Researcher: The target is an Immunity protein 35 domain-containing protein from Kribbella: MSVTEARTVLAAWLAQHSVAPDTWTPEALQGWHTSHAEEWIVFTSPGNANRLFLVADSNVFSFAPSELSLAKAVRAAREEGQR

The starting antibody Fv, numbered sequentially along each chain, is: VH: EVQLVQSGAEVKKPGESLKISCKGSGYGLKYSGIGWVRQMPGKGLEWMGYIRLHNLVTRYSEKFKVQVTISADKSISTAYLQWSSLKASDTAMYYCARVFFVFDDMYFFSVWGQGTLVTVSS VL: DIVMTQTPLSLSVTPGQPASISCRSSQSLLDFNNFNLLHWYLQKPGQSPQLLIYEASYRASGVPDRFSGSGSGTDFTLKISRVEAEDVGVYYCMQAVQGPATFGQGTKVEIK

Predicted complex (target, then binder):
């Protein structure tokens, strides 16, 4: 999946999980840092990065790096995707 | 979980070719890589390179780049390490390992094969 | 290349006593998201290496609680709270933040 496709998925997910759903568009995410972990695209919000988002296919997994390692988050995201 | 099984020990003469294998199984392996690590007798661990299983992209240590070829057959989740002409100095234990990618090309070895002993002598 | 330096290179421990191994990198192993990408492996006699600790402090599956990792940036420590006979072998730290991936020289742990 491309980063552009992943932004669309993440924006929709954030809109569903936010009290301000109108603010989440793919364009709002263009300034976010992206990287890859296995099959997951990893998004970090700009500024103080207290939350990371894993995106693959139609799935989003959100976690705090202070609570969970990235490898554990990938494992947890895979298990959730199997439900 | 992920398991890696390597081909058996080899005894070869200098100048002979060799291809050893590492067959993987388990959930999530297709999103990972297979890396190769050399351990010379009585010595530590040396990274040789890896191959990503989903797209077959390879990365080599500069030390090993012209000495070996890393390849894979993703349909059977098997990676290969290959020499076109062995030297006595290639005598070592060779491990394969699952490359778990954390950030882009940053990784760790989550699971190791049992090793393949290669002995090259006249 | 990032140089990984382990101390001590050899350690002889009475069963039930603690052990501590230091690993120092020539460059920071902290990534953009502040993860410490330092990993520890154990090679028991006659066996292949096995993952003990990943990302400085996280135990691999099946690794006993007596193993713990700590540290940040360039200085890392592996601790064994109570050494058991099955813990003998060579311990390696490793980074793959910057190519080529590099290992420490190894620390041989023995029971005395």
């Amino acid at each position: 999946m491309s980063v552009t496709e992943a932004r669309t998925v993440l924006a929709a997910w954030l809109a569903q999980h936010s009290v301000a759903p109108d603010t989440w568009t793919p364009e709002a995410l263009q300034g976010w840092h992206t990287s890859h972990a296995e099959e997951w695209i990893v998004f970090t919000s700009p500024g103080n990065a207290n939350r990371l988002f894993l995106v693959a296919d139609s799935n989003v997994f959100s976690f705090a790096p202070s609570e969970l390692s990235l490898a554990k988050a990938v494992r947890a995201a895979r298990e959730e995707g199997q439900r | 979980e992920v398991q890696l099984v390597q081909s058996g020990a080899e005894v070869k003469k200098p100048g002979e070719s060799l291809k050893i294998s590492c067959k993987g199984s388990g959930y999530g392996l297709k999103y990972s890589g297979i890396g190769w690590v050399r351990q010379m007798p009585g010595k530590g661990l040396e990274w040789m390179g890896y191959i990503r299983l989903h797209n077959l992209v390879t990365r080599y240590s500069e030390k090993f780049k012209v000495q070996v070829t890393i390849s894979a057959d993703k349909s059977i989740s098997t990676a290969y390490l290959q020499w076109s002409s062995l030297k006595a100095s290639d005598t070592a234990m060779y491990y394969c390992a699952r490359v778990f990618f954390v950030f882009d090309d940053m990784y760790f070895f989550s699971v190791w094969g049992q090793g393949t002993l290669v002995t090259v002598s006249s | 290349d990032i140089v990984m330096t382990q101390t001590p290179l050899s350690l002889s421990v009475t069963p039930g006593q603690p052990a501590s191994i230091s690993c120092r990198s020539s460059q920071s192993l902290l990534d953009f998201n502040n993860f410490n990408l330092l990993h520890w492996y154990l090679q028991k006699p006659g066996q292949s290496p096995q993952l003990l600790i990943y990302e400085a402090s996280y135990r691999a599956s099946g690794v006993p609680d007596r193993f713990s990792g700590s540290g940040s940036g360039t200085d890392f420590t592996l601790k064994i709270s109570r050494v058991e006979a099955e813990d003998v072998g060579v311990y390696y730290c490793m980074q793959a933040v910057q190519g080529p991936a590099t290992f420490g020289q190894g620390t041989k742990v023995e029971i005395k």

Modeller: Every structure and binding outcome here is a computational prediction, not an assay result.

Researcher: Heavy-chain Phe100, in CDR-H3, rests against target Glu38, Ala71 and Val74. Could F100E give the binder a tighter hold?

Modeller: No, the predicted hold is far looser, with no reliable bound arrangement. Glutamate probably sacrifices nonpolar contact with the target helix while bringing a negative charge beside Glu38. The starting design remains our template.

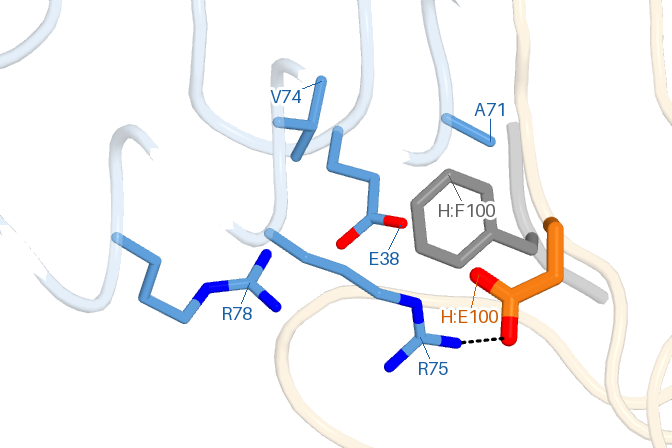
Heavy-chain F100E near target Glu38, Ala71 and Val74, with the old side chain gray, the new one orange and target residues blue. In every panel, a dashed line is a polar contact in that particular model; the text follows the consensus of the predictions, so the two can differ.

Researcher: Does heavy-chain F100A + light-chain F32L improve or worsen binding? Besides that same ring, it replaces one in CDR-L1 touching target His33 and Thr44.

Modeller: It greatly worsens predicted binding and leaves the placement uncertain. Both side chains shrink, which may leave gaps, but this candidate cannot separate their effects.

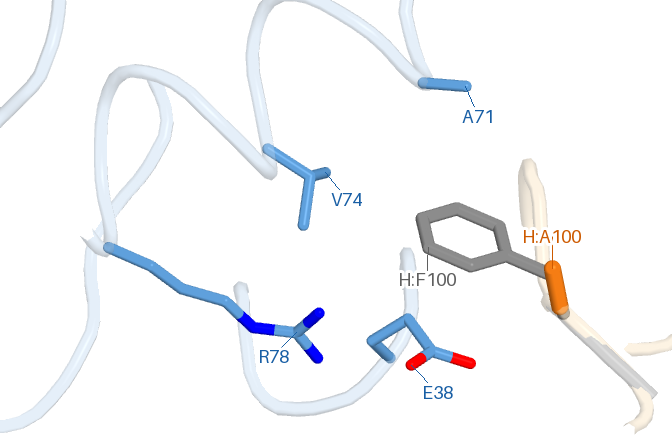
Heavy-chain F100A overlaid on the template's pose, near target Glu38, Ala71 and Val74.

Researcher: Heavy-chain Val102, in CDR-H3, contacts target Leu70. Is V102L affinity-enhancing, affinity-reducing or neutral?

Modeller: Affinity-enhancing in the prediction, so it becomes the template. Leucine reaches both Leu70 and Ala71 on the target, and light-chain Glu55 gains contact with target Ser69. The extra carbon likely lets it cover more of this nonpolar helix surface.

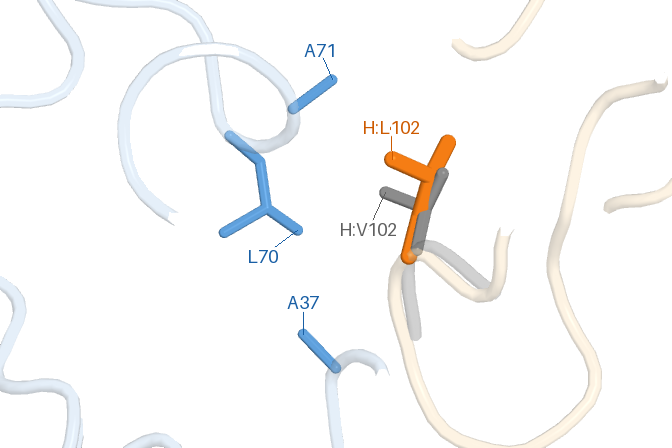
Heavy-chain V102L with target Ala37, Leu70 and Ala71.

Researcher: In heavy-chain CDR-H1, Tyr27 lies against target Arg78 and Gln82, and Tyr31 against target Glu38 and Glu39. With Y27N + Y31R, does the binder hold on any differently?

Modeller: Yes, it is predicted to lose much of its hold, and no dependable pose emerges. Arginine might seem suited to the acidic loop, but losing two broad aromatic surfaces may outweigh any attraction.

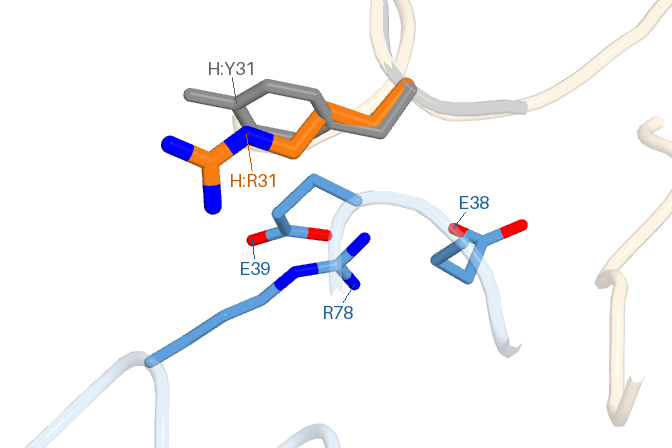
Heavy-chain Y31R overlaid on the template's pose, near target Glu38, Glu39 and Arg78.

Researcher: Could heavy-chain F100A alone, removing the ring beside target Glu38, Ala71 and Val74, tighten the hold?

Modeller: No, the computed hold is much looser, without a trustworthy pose. Since uncharged alanine suffers as glutamate does, the missing ring is the likely common cause.

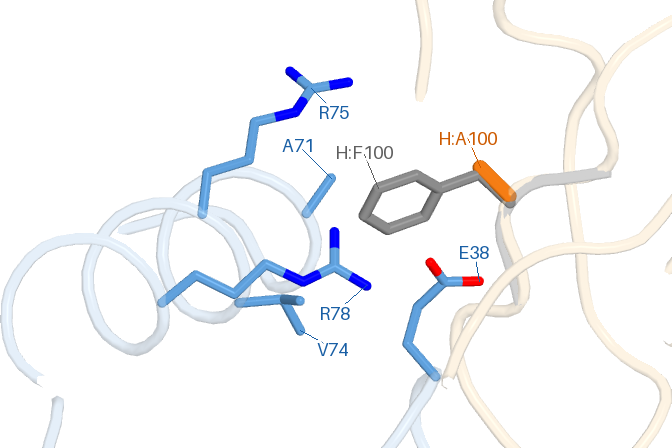
Heavy-chain F100A superimposed on the template's pose, with target Glu38, Ala71, Val74 and Arg75.

Researcher: In heavy-chain CDR-H3, Phe101 hydrogen-bonds through its backbone to target Glu38, and Phe103 touches target Val42 and Leu70. Does F101M + F103W improve or worsen binding?

Modeller: It worsens modelled binding sharply, leaving the new contacts unresolved. Tryptophan may be too bulky, or methionine may alter the loop's shape; neither is isolated.

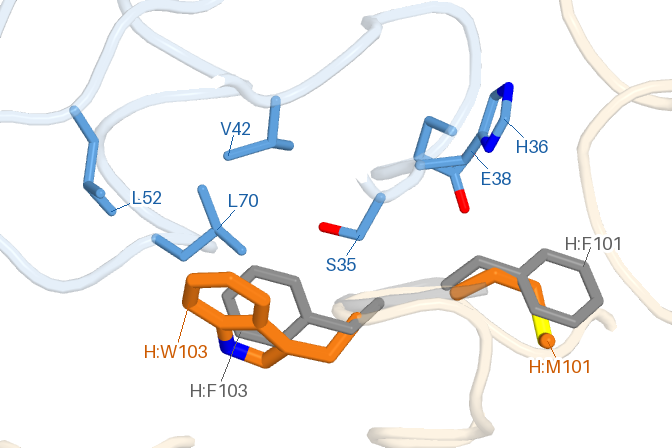
Heavy-chain F101M + F103W with target Glu38, Val42 and Leu70.

Researcher: Classify heavy-chain V57D + light-chain F32L. The valine, in CDR-H2, has no consistent target contact, while the phenylalanine meets target His33 and Thr44.

Modeller: It is predicted to be affinity-enhancing, and both substitutions enter the template. Heavy-chain Asp57 also lacks a steady partner, light-chain Leu32 keeps only target His33, and heavy-chain Asp104 loses its hydrogen bond to the target's His36 side chain. These contacts do not explain the gain.

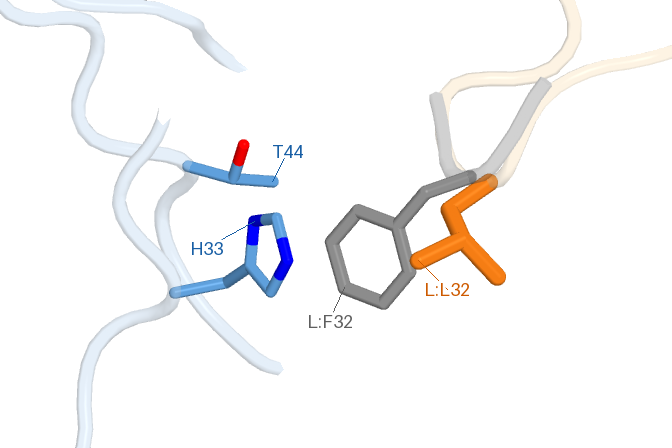
Light-chain F32L with target His33 and Thr44.

Researcher: Heavy-chain Gly28, in CDR-H1, just grazes target Glu38 and Arg78. If we swap in G28H, does the hold change?

Modeller: Not really; the predicted hold is about the same, so the template keeps glycine. Histidine settles against target Arg78 while heavy-chain Tyr27 loses that contact, apparently an even trade.

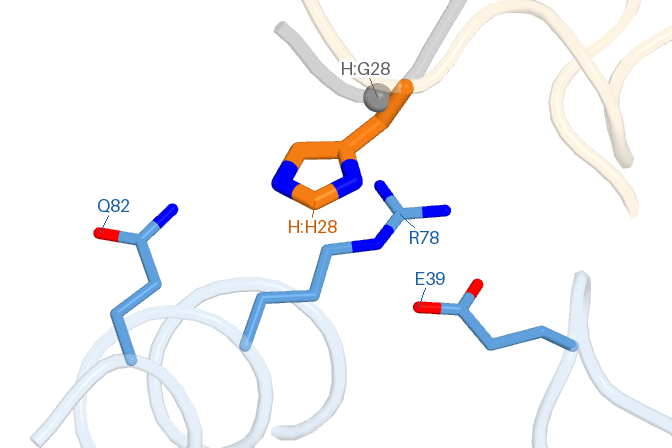
Heavy-chain G28H with target Glu39, Arg78 and Gln82.

Researcher: Light-chain Glu55, in CDR-L2, touches target Ser69 and Leu70 and hydrogen-bonds to the backbone of Leu70 and Ala71. Could E55L give a tighter hold?

Modeller: No, a far looser one is expected, and the binder has no convincing placement. The carboxylate probably caps exposed backbone NH groups at the start of the target helix, which leucine cannot do.

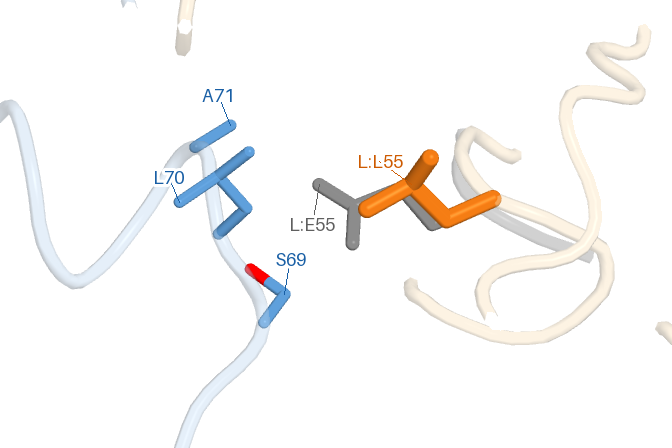
Light-chain E55L overlaid on the template's pose, near target Ser69, Leu70 and Ala71.

Researcher: Does heavy-chain L102F + D104N improve or worsen binding? In CDR-H3, the leucine covers target Leu70 and Ala71, while the aspartate touches target Ser35 and hydrogen-bonds to the His36 backbone.

Modeller: It worsens predicted binding greatly, with no clear bound structure. Phenylalanine could crowd the helix, and neutral asparagine could be a poorer backbone partner. Either or both may be responsible.

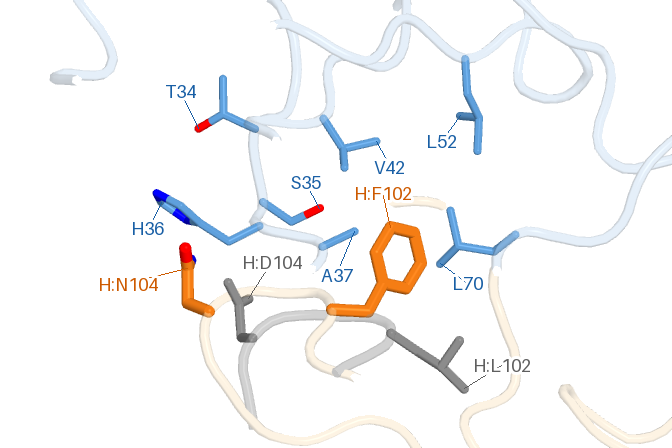
Heavy-chain L102F + D104N with target Ser35, His36 and Leu70.

Researcher: How would you classify heavy-chain F103V + light-chain Y58D? The phenylalanine now contacts target Leu70, and the tyrosine, in CDR-L2, leans on target Ser69.

Modeller: Affinity-enhancing, as computed, and the template takes both. Heavy-chain Val103 only brushes target Ser35, His36 and Leu70. Light-chain Asp58 hydrogen-bonds to target Ser69 and lies against Lys72, forming a salt bridge. That charge pairing is a plausible reason, though neither substitution is assessed alone.

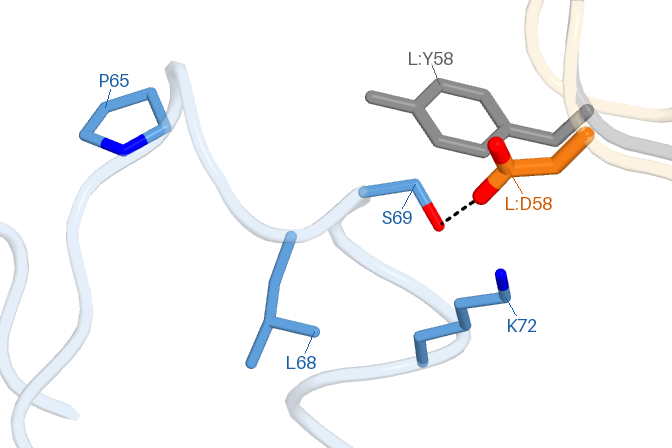
Light-chain Y58D with target Ser69 and Lys72.

Researcher: Heavy-chain L102Y + light-chain E55V replaces the leucine touching target Leu70 and Ala71 and the glutamate bonded to their backbone. Does the binder hold on differently?

Modeller: Yes, its modelled hold falls steeply, and its position is uncertain. Valine cannot supply the glutamate's hydrogen bonds, and tyrosine may be too large for the leucine's space.

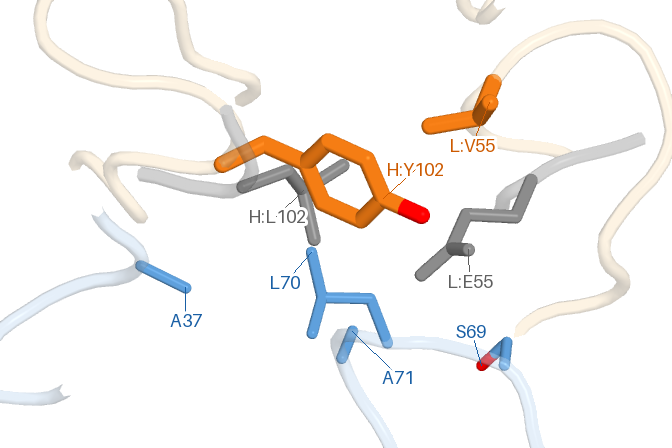
Heavy-chain L102Y + light-chain E55V with target Ser69, Leu70 and Ala71.

Researcher: Could heavy-chain Y31K + F101N tighten the hold? The tyrosine lies along target Glu38 and Glu39, and the phenylalanine's backbone bonds to Glu38.

Modeller: No, the prediction is a much looser hold, with no reliable contacts to inspect. Lysine may not replace the ring's packing, or asparagine may unsettle CDR-H3. The pairing leaves the cause open.

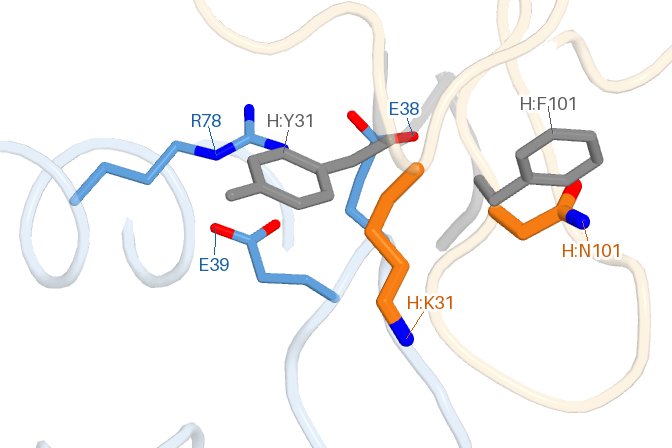
Heavy-chain Y31K + F101N overlaid on the template's pose, near target Glu38, Glu39 and Arg78.

Researcher: Heavy-chain Asp104 engages target Ser35 and His36, and light-chain Asp58 engages target Ser69 and Lys72. Does heavy-chain D104H + light-chain D58Y improve or worsen binding?

Modeller: It worsens computed binding by a wide margin. Histidine touches target Ser35 and bonds to it through its own backbone, but the His36 bonds disappear. Tyrosine merely rests on target Ser69, without the hydrogen bond or the Lys72 salt bridge. Both polar losses may contribute.

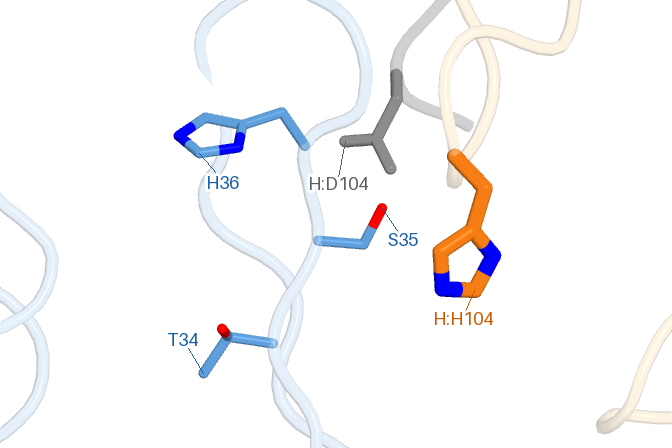
Heavy-chain D104H with target Thr34, Ser35 and His36.

Researcher: Classify light-chain F35L + E55S. The phenylalanine, in CDR-L1, nestles among target Leu52, Phe63, Pro65, Ser69 and Leu70, and the glutamate bonds to the target backbone at Leu70 and Ala71.

Modeller: Affinity-reducing, by prediction. Light-chain Leu35 scarcely reaches target Leu70, and light-chain Ser55 has no lasting target contact, so both are probably too short. Light-chain Asn33 also trades target Thr44 and Leu52 for a hydrogen bond to His33, and the bond to target Ser69 passes from light-chain Asp58 to light-chain Tyr54.

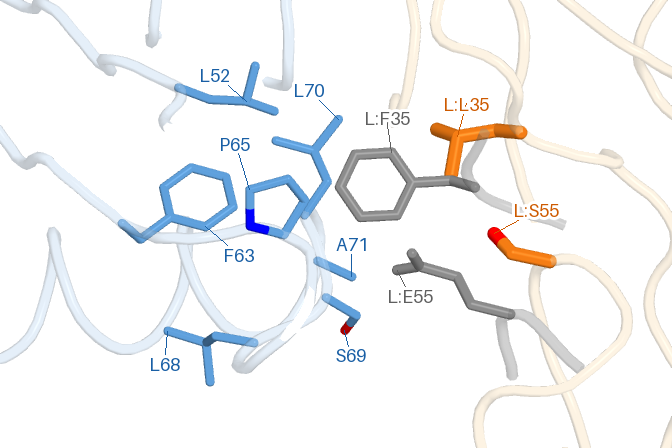
Light-chain F35L + E55S with target Leu52, Phe63, Pro65, Ser69 and Leu70.

Researcher: Which candidate ranks highest overall?

Modeller: The one carrying heavy-chain V57D + V102L + F103V and light-chain F32L + Y58D, predicted to bind far better than the start: VH: EVQLVQSGAEVKKPGESLKISCKGSGYGLKYSGIGWVRQMPGKGLEWMGYIRLHNLDTRYSEKFKVQVTISADKSISTAYLQWSSLKASDTAMYYCARVFFLVDDMYFFSVWGQGTLVTVSS VL: DIVMTQTPLSLSVTPGQPASISCRSSQSLLDLNNFNLLHWYLQKPGQSPQLLIYEASDRASGVPDRFSGSGSGTDFTLKISRVEAEDVGVYYCMQAVQGPATFGQGTKVEIK

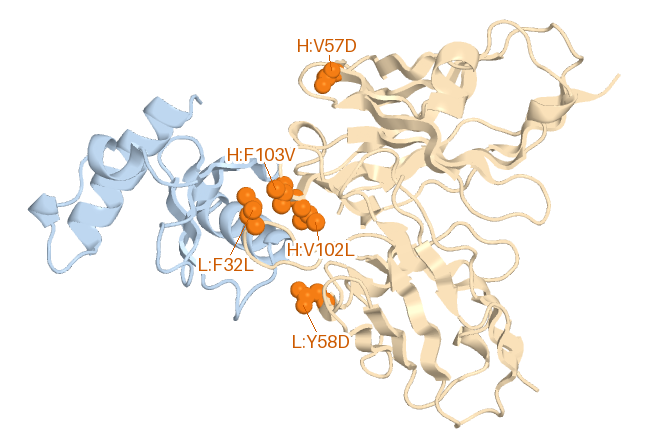
The whole final complex, with the target pale blue, the binder pale orange and side chains that differ from the start as orange spheres.

Researcher: What does this target want from a binder?

Modeller: The predictions favor well-fitted nonpolar side chains around the target helix bearing Leu70, Ala71 and Val74: an aromatic ring at heavy-chain 100, leucine at heavy-chain 102, and probably phenylalanine at light-chain 35.

They also favor acids with specific partners: light-chain Glu55 at that helix's backbone, light-chain Asp58 beside target Ser69 and Lys72, and heavy-chain Asp104 at the target's His36 backbone. Target Glu38 is held by heavy-chain Tyr31, Ser32, the Phe101 backbone and an Arg98 salt bridge.

They argue most directly against removing the heavy-chain Phe100 ring or making light-chain Glu55 nonpolar. Less certainly, because these substitutions come in pairs, they disfavor aromatics at heavy-chain 102, basic residues at heavy-chain 31, and replacing heavy-chain Phe101 or Asp104.